# Nanobody substitutions against a Halomonadaceae CVNH domain-containing protein

The target is a CVNH domain-containing protein from Halomonadaceae, possibly a single domain of it. The site is largely helical, with hydrophobic side chains lying among small polar and acidic ones.

Target sequence: MKAIKVAANAAVLGTCLVSISVGAQQVPRFNVEAHCEQVASISGDSSNMLYNSCIDIEQTAYSGLKGQWSSLPANIQNHCRDVASVTGPGSYSLLESCVDMEVSAGNNRSEFSFD

Starting nanobody (VHH): EVQLVESGGGVVQPGGSLRLSCAASGFDVFGRRMYWYRQAAGIERELIASIFLPGLTMYVDSVKGRFTISRDNSENTMYLQMNSLRAEDTGLYYCAAMMSQREVRGTGKRYKYWGQGTLVTVSS

This is the structural model for those sequences.
């Protein structure tokens, strides 16, 4: 049972703002253009084709994360944010893949036996 | 029409190797987020490897170091090289590709294209 828990928001006091409280719950803001410039320059000279493909890929990943991010357990959010940041600026493709893998693992948790 | 067709599955002994192929049509595999999933009997399909630009890859821990995802743009095909196979790797393997952003904007929907699956059996 997952008690939600959002204790303090009782209520959504309605005026609401519906604060999706998302300051803490929004998808992290990565510098996608910096990431994609790194991608575009991997062979030395910048490639416009690689840059544009990178932006497209990052955009689809970001769109997929917007709908699910706030409902993820905090441990997954924190772990996957660290994973996605290994590129320096951050990558939504890494973030989404990490999230998908962590959610899947959580649904299939292994059990240990001394038998 | 987008189509993904897996091949390369079969029966292999523990410790053996297989290479799976995912032939794509209707889009270029370069510049597309692509995935390998596997499904063991009685378990939900799980993502095991992904590849995206510029060649960034991600693997679940259970296959890391043993499986390698790659793609060949000239053949428009993605591969999964599976080494050191174990009994628990037995299952149906699917490839998948994410819609491009243009497709998402045009349809208003976001989903993956899927292949039909290829069976891998690891048994003595």
């Amino acid at each position: 049972m997952k008690a939600i828990k959002v204790a303090a928001n009782a209520a959504v006091l309605g005026t609401c703002l519906v604060s999706i409280s998302v300051g803490a719950q929004q998808v992290p803001r990565f510098n996608v253009e910096a990431h994609c410039e790194q991608v575009a320059s991997i062979s030395g000279d910048s490639s416009n084709m690689l840059y544009n493909s990178c932006i497209d890929i990052e955009q689809t990943a970001y769109s997929g994360l917007k709908g699910q991010w706030s409902s993820l357990p905090a441990n997954i959010q924190n772990h996957c944010r660290d994973v996605a940041s290994v590129t320096g600026p951050g990558s939504y493709s890494l973030l989404e893949s990490c999230v998908d893998m962590e959610v899947s693992a959580g649904n299939n948790r292994s059990e240990f036996s001394f038998d | 029409e987008v189509q993904l067709v897996e091949s390369g599955g079969g029966v292999v002994q523990p410790g053996g190797s297989l290479r799976l192929s995912c032939a794509a049509s209707g889009f270029d595999v370069f510049g597309r987020r692509m995935y390998w999933y596997r499904q063991a009997a009685g378990i939900e399909r799980e993502l095991i490897a992904s590849i995206f630009l510029p060649g960034l890859t991600m693997y679940v821990d259970s296959v890391k170091g043993r499986f390698t995802i790659s793609r060949d743009n000239s053949e428009n095909t993605m591969y999964l090289q599976m080494n050191s196979l174990r009994a628990e790797d037995t299952g149906l393997y699917y490839c998948a590709a994410m819609m491009s952003q243009r497709e998402v904007r045009g349809t208003g929907k976001r989903y993956k294209y899927w292949g039909q699956g290829t069976l891998v059996t690891v048994s003595s």

Numbering runs sequentially along each chain rather than by an antibody scheme. All structures and binding effects here are computed, and none is measured. Each mutant is compared with the template, the best design up to that point.

## G31Y

Binder G31, in CDR1, only grazes target S53 and I57. With tyrosine, the modelled interface improves greatly, and this mutant becomes the template. Y31 rests against target M49 and S53, while binder R110 gains contact with target S63. The ring probably covers surface that glycine leaves bare.

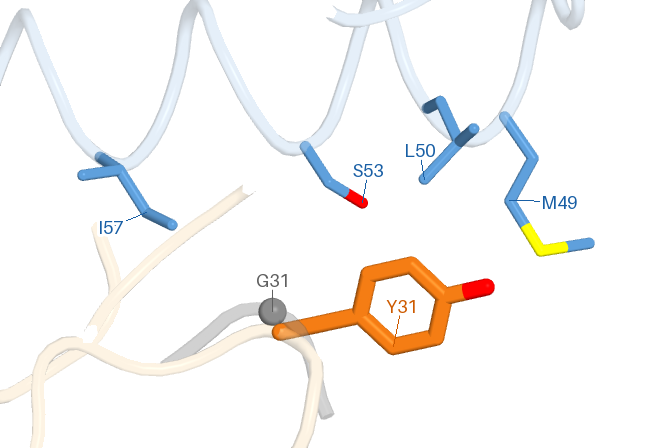
G31Y near target M49, L50, S53 and I57, with the old side chain gray, the new one orange and target residues blue. Throughout, dashed lines are the polar contacts of just the one model drawn; a bond that most other predictions lack is treated as absent in the text.

## P54D

In CDR2, binder P54 lies against target V39 and I42. Aspartate is predicted to be severely damaging. No reliable pose emerges, so the cause is uncertain, but this template may cope poorly with losing proline's rigidity or placing a charge beside hydrophobic residues.

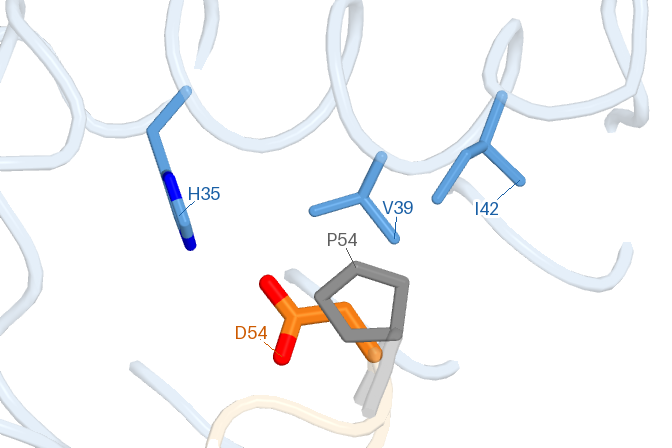
P54D laid onto the earlier design's pose, with target H35, V39 and I42.

## Y31T

Threonine replaces the binder tyrosine that covers target M49 and S53. The mutant scores far below the template. T31 only skims target S53 and I57, and binder R33 loses a hydrogen bond to target T60. A short, branched side chain seems unable to reach the methionine.

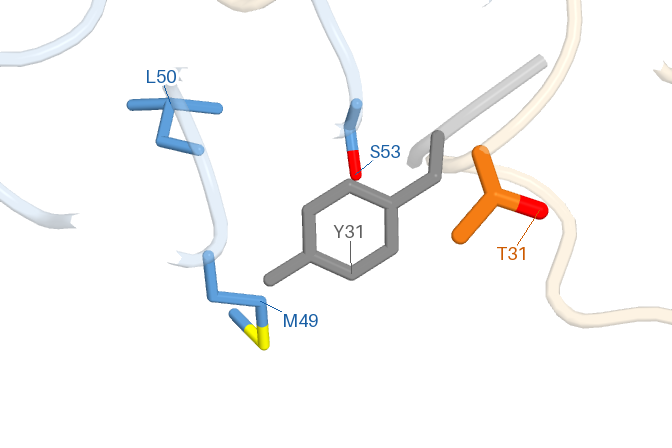
Y31T beside target M49, L50 and S53.

## S50F

Binder S50, in CDR2, hydrogen-bonds to target S97. With phenylalanine, the modelled interface deteriorates sharply, and the nanobody cannot be placed with confidence. The rigid ring cannot supply that bond and may fit the space poorly.

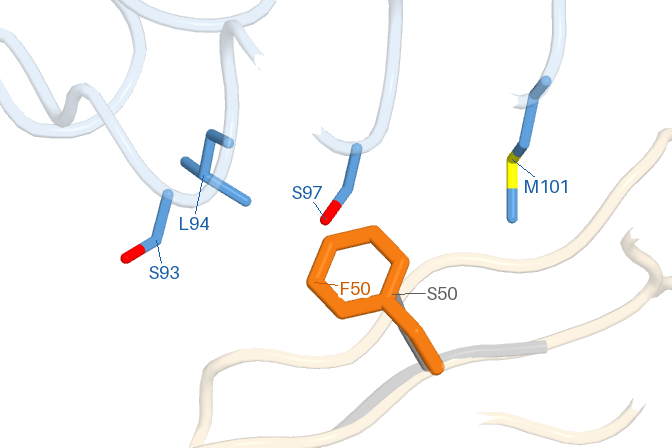
S50F with target S93, L94, S97 and M101.

## R32V

Binder R32 makes only marginal contact with target I57. The valine mutant falls far below the template and has no dependable pose. The contacts do not explain this, though an effect on CDR1's shape is possible.

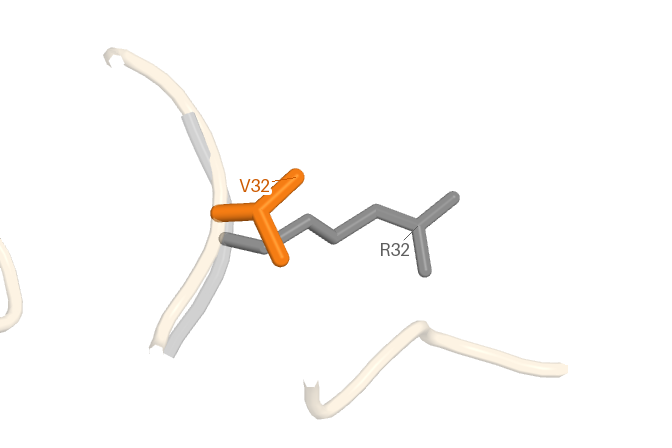
R32V, with no target residue close enough to draw.

## F30M

The ring of binder F30 leans on target L50. Methionine is predicted to be damaging. M30 finds no lasting contact, although binder F52 gains one with target S97. A flexible chain may hold this part of CDR1 less well than a ring.

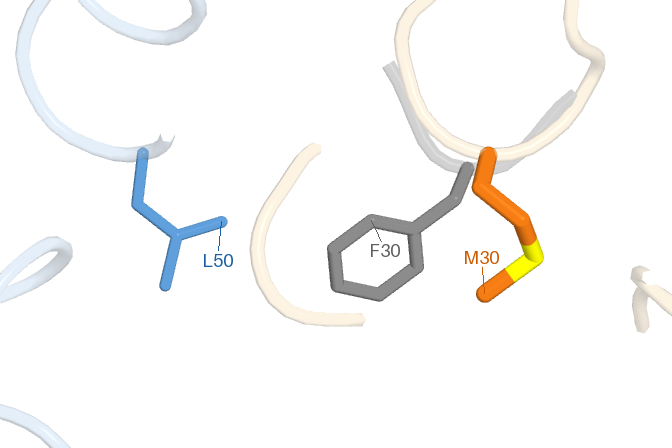
F30M next to target L50.

## S50T and L53V

Both substitutions fall in CDR2, where S50 bonds to target S97 and L53 meets target S53, C54 and I57. The pair scores below the template. T50 loses the hydrogen bond, and V53 touches target V39 and C54 but no longer S53 or I57. Binder P54 also trades target V39 for L50. Either substitution could be responsible.

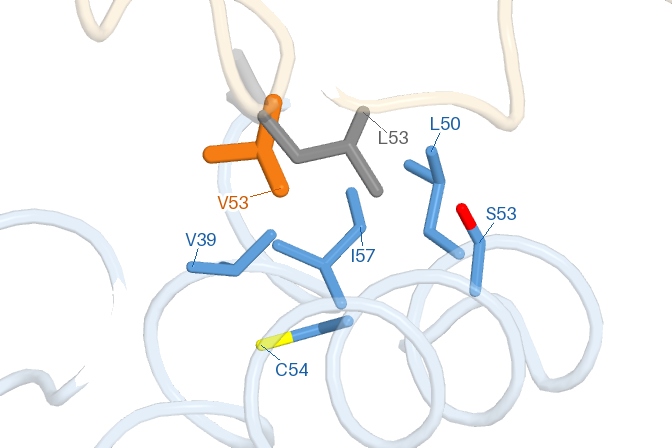
L53V among target V39, L50, S53, C54 and I57.

## L53I and M99N

Binder L53 contacts target S53, C54 and I57, while M99 in CDR3 just brushes target T60. Together, these substitutions make the modelled interface deteriorate greatly. I53 touches target V39, L50, C54 and I57, and N99 remains marginal. Binder R33 leaves target T60 and A61 to bond with S97. This rearrangement may be unfavorable despite its new contacts, but neither substitution is isolated.

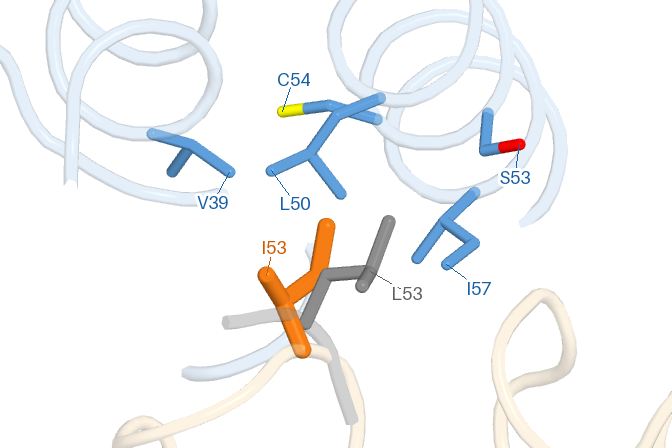
L53I with target V39, L50, S53, C54 and I57.

## R33V

Binder R33, in CDR1, touches target I57, A61 and S93, hydrogen-bonds to T60 and forms a salt bridge with E96. The valine mutant scores above the template and replaces it. V33 keeps only target I57, but binder Y31 gains target L50, Y37 bonds to target D100, and binder L47 also meets that aspartate. Removing the long arginine may let neighboring surfaces settle closer.

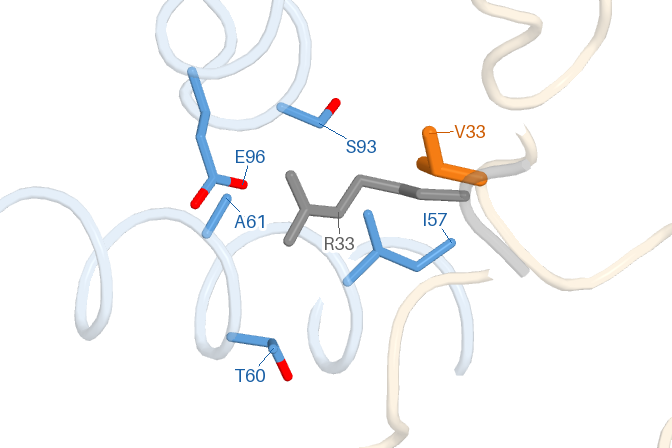
R33V with target I57, T60, A61, S93 and E96.

## S50R

Arginine replaces the binder serine bonded to target S97. The substitution is predicted to be tolerated, with no clear change, and is not carried forward. R50 bonds to target S93 and S97 and lies against L94, while binder F52 loses its contacts with those same residues. The gains and losses plausibly cancel.

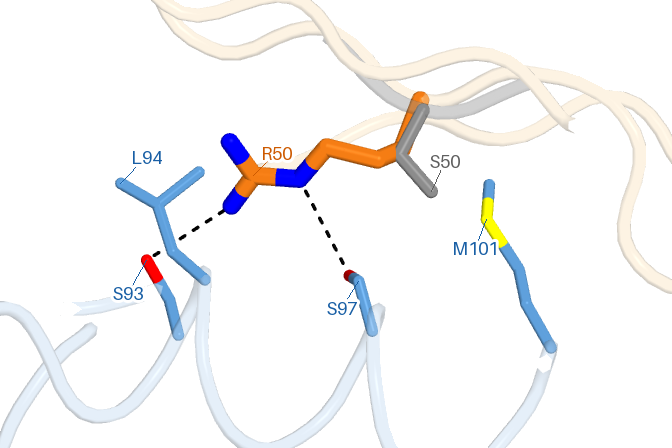
S50R beside target S93, L94, S97 and M101.

## Y31L and P54D

Binder Y31 now covers target M49, L50 and S53, and P54 meets target V39 and I42. The pair is predicted to be advantageous, and both substitutions enter the template. L31 retains the tyrosine's partners, while D54 keeps only target V39. Binder Y35 gains a hydrogen bond to target E96, and R32 replaces V33 against target I57.

P54D alone was severely damaging in the earlier prediction, so its effect appears to depend on context. Binder L31, V33 or both may accommodate it, and neither new substitution can be credited separately.

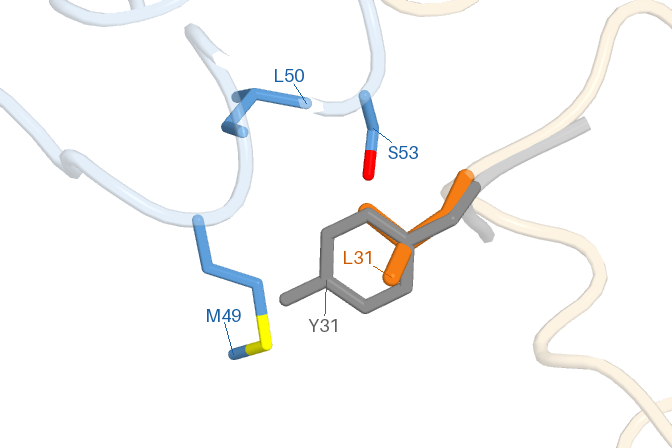
Y31L near target M49, L50 and S53.

## L31P and Q101K

Binder L31 sits on target M49, L50 and S53. In CDR3, Q101 touches target D56 and Q59 and makes backbone hydrogen bonds to target D56 and T60. The double mutant scores far below the template, without a trustworthy pose. Proline might distort CDR1, but the lysine could also contribute.

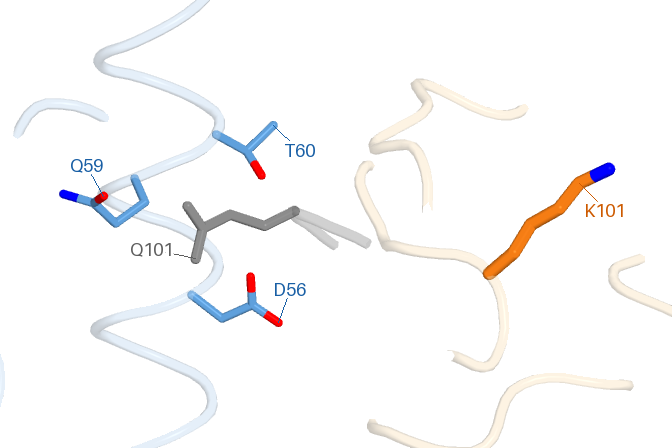
Q101K laid onto the earlier design's pose, with target D56, Q59 and T60.

## Q101P

Proline replaces binder Q101, which bonds to target D56 and T60 and also contacts Q59. The modelled interface is essentially unchanged, and the template keeps glutamine. P101 still touches target D56 and Q59 without the backbone bonds, and binder V33 regains target I57. Those bonds may be dispensable, or their loss may be offset by packing.

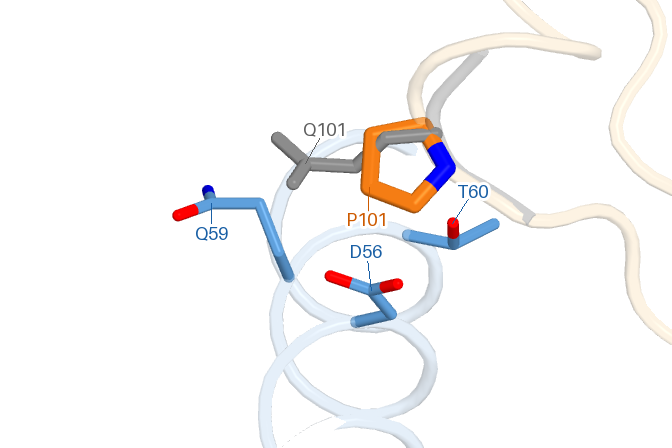
Q101P beside target D56, Q59 and T60.

## M58F

Binder M58, in CDR2, nestles among target L94, S97, C98 and M101. Phenylalanine scores below the template. F58 keeps these partners and adds target V83, but binder F52 loses target S97 and binder L56 loses target L94. The stiffer ring may push its neighbors away.

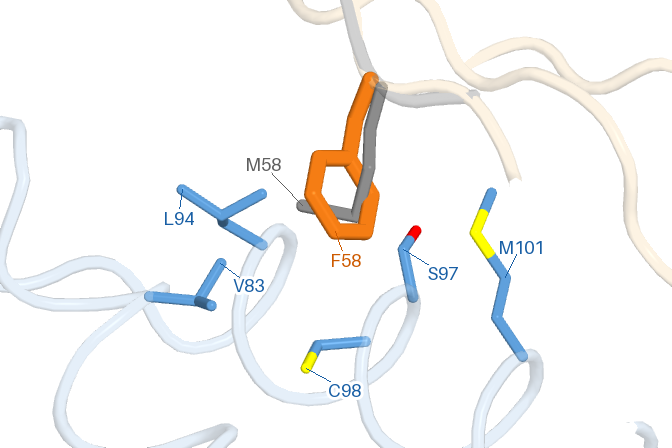
M58F among target V83, L94, S97, C98 and M101.

## S100F and V104I

In CDR3, S100 lightly touches target D56 and T60, and V104 grazes that same threonine. The combination is predicted to be strongly damaging. F100 spreads over target D56, I57 and T60, while I104 has no stable contact. Binder R32 loses target I57, and Y35 loses target E96. Added bulk may shift the interface, though the two effects cannot be separated.

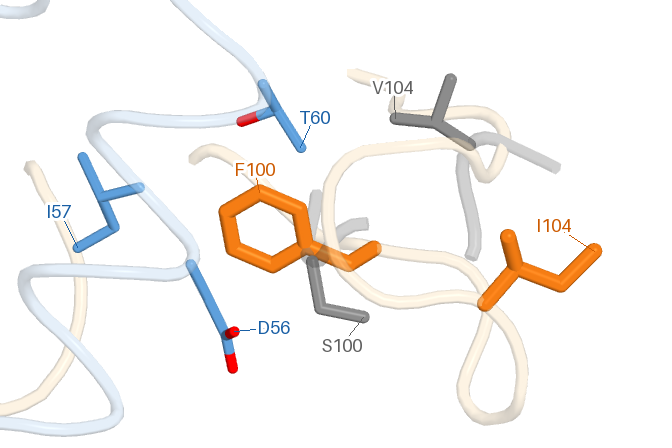
S100F and V104I with target D56, I57 and T60.

## M98G

Binder M98, in CDR3, lies across target I57, T60 and A61. With glycine, the modelled interface deteriorates severely. G98 makes no persistent contact, and again binder R32 and Y35 lose target I57 and E96. New contacts from binder R110 to target T60 and G64 do not compensate. The methionine probably both covers this helix and supports its neighbors.

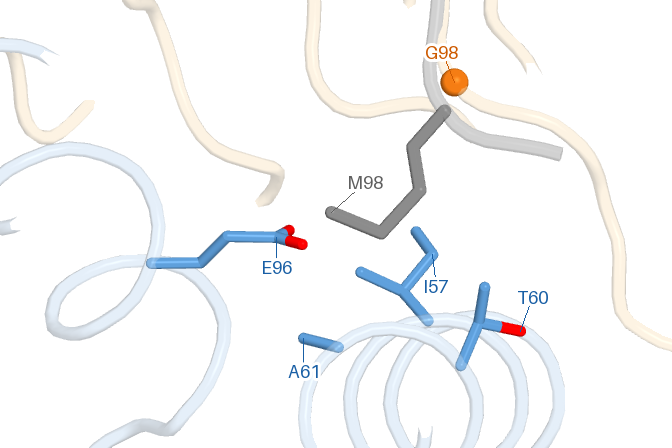
M98G near target I57, T60, A61 and E96.

## The final design

The best design overall is the template left by Y31L and P54D. Relative to the start it carries G31L, R33V and P54D. It scores far above the start, and its interface is predicted with confidence.

Final sequence: EVQLVESGGGVVQPGGSLRLSCAASGFDVFLRVMYWYRQAAGIERELIASIFLDGLTMYVDSVKGRFTISRDNSENTMYLQMNSLRAEDTGLYYCAAMMSQREVRGTGKRYKYWGQGTLVTVSS

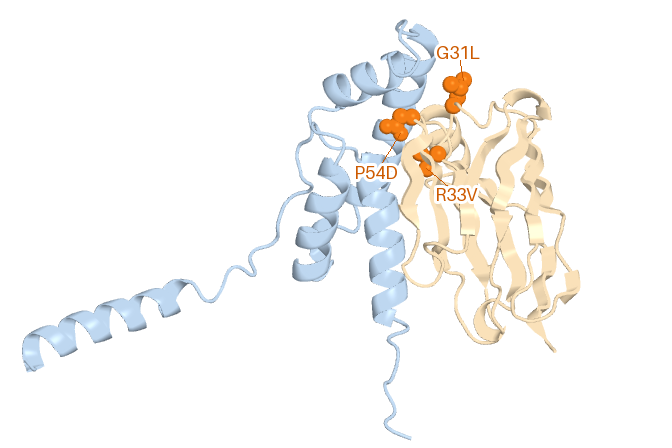
The whole final complex, with the target pale blue, the binder pale orange and the side chains that differ from the start as orange spheres.

## What this target wants from a binder

The predictions favor hydrophobic coverage of the target's helices. Binder position 31 does best with a side chain that reaches target M49 and L50, such as leucine or tyrosine. Binder L53 and M98 cover the region around target I57, while binder L47, F52, L56, M58 and V60 cover the stretch from target S93 to M101. At position 58, flexible methionine is preferred to phenylalanine.

Polar contacts accompany this packing in the final model: binder Y35 and K112 engage target E96, and Y37 bonds to target D100. Position 50 favors a side chain that can hydrogen-bond to target S97, as serine and arginine do. At position 33, valine is preferred to arginine despite the lost salt bridge.

The predictions disfavor glycine or threonine at binder position 31, methionine at 30, valine at 32, phenylalanine at 50 and glycine at 98. Aspartate at 54 fares well only in the background containing L31 and V33. Extra contacts at one position are a poor guide when neighboring residues lose theirs.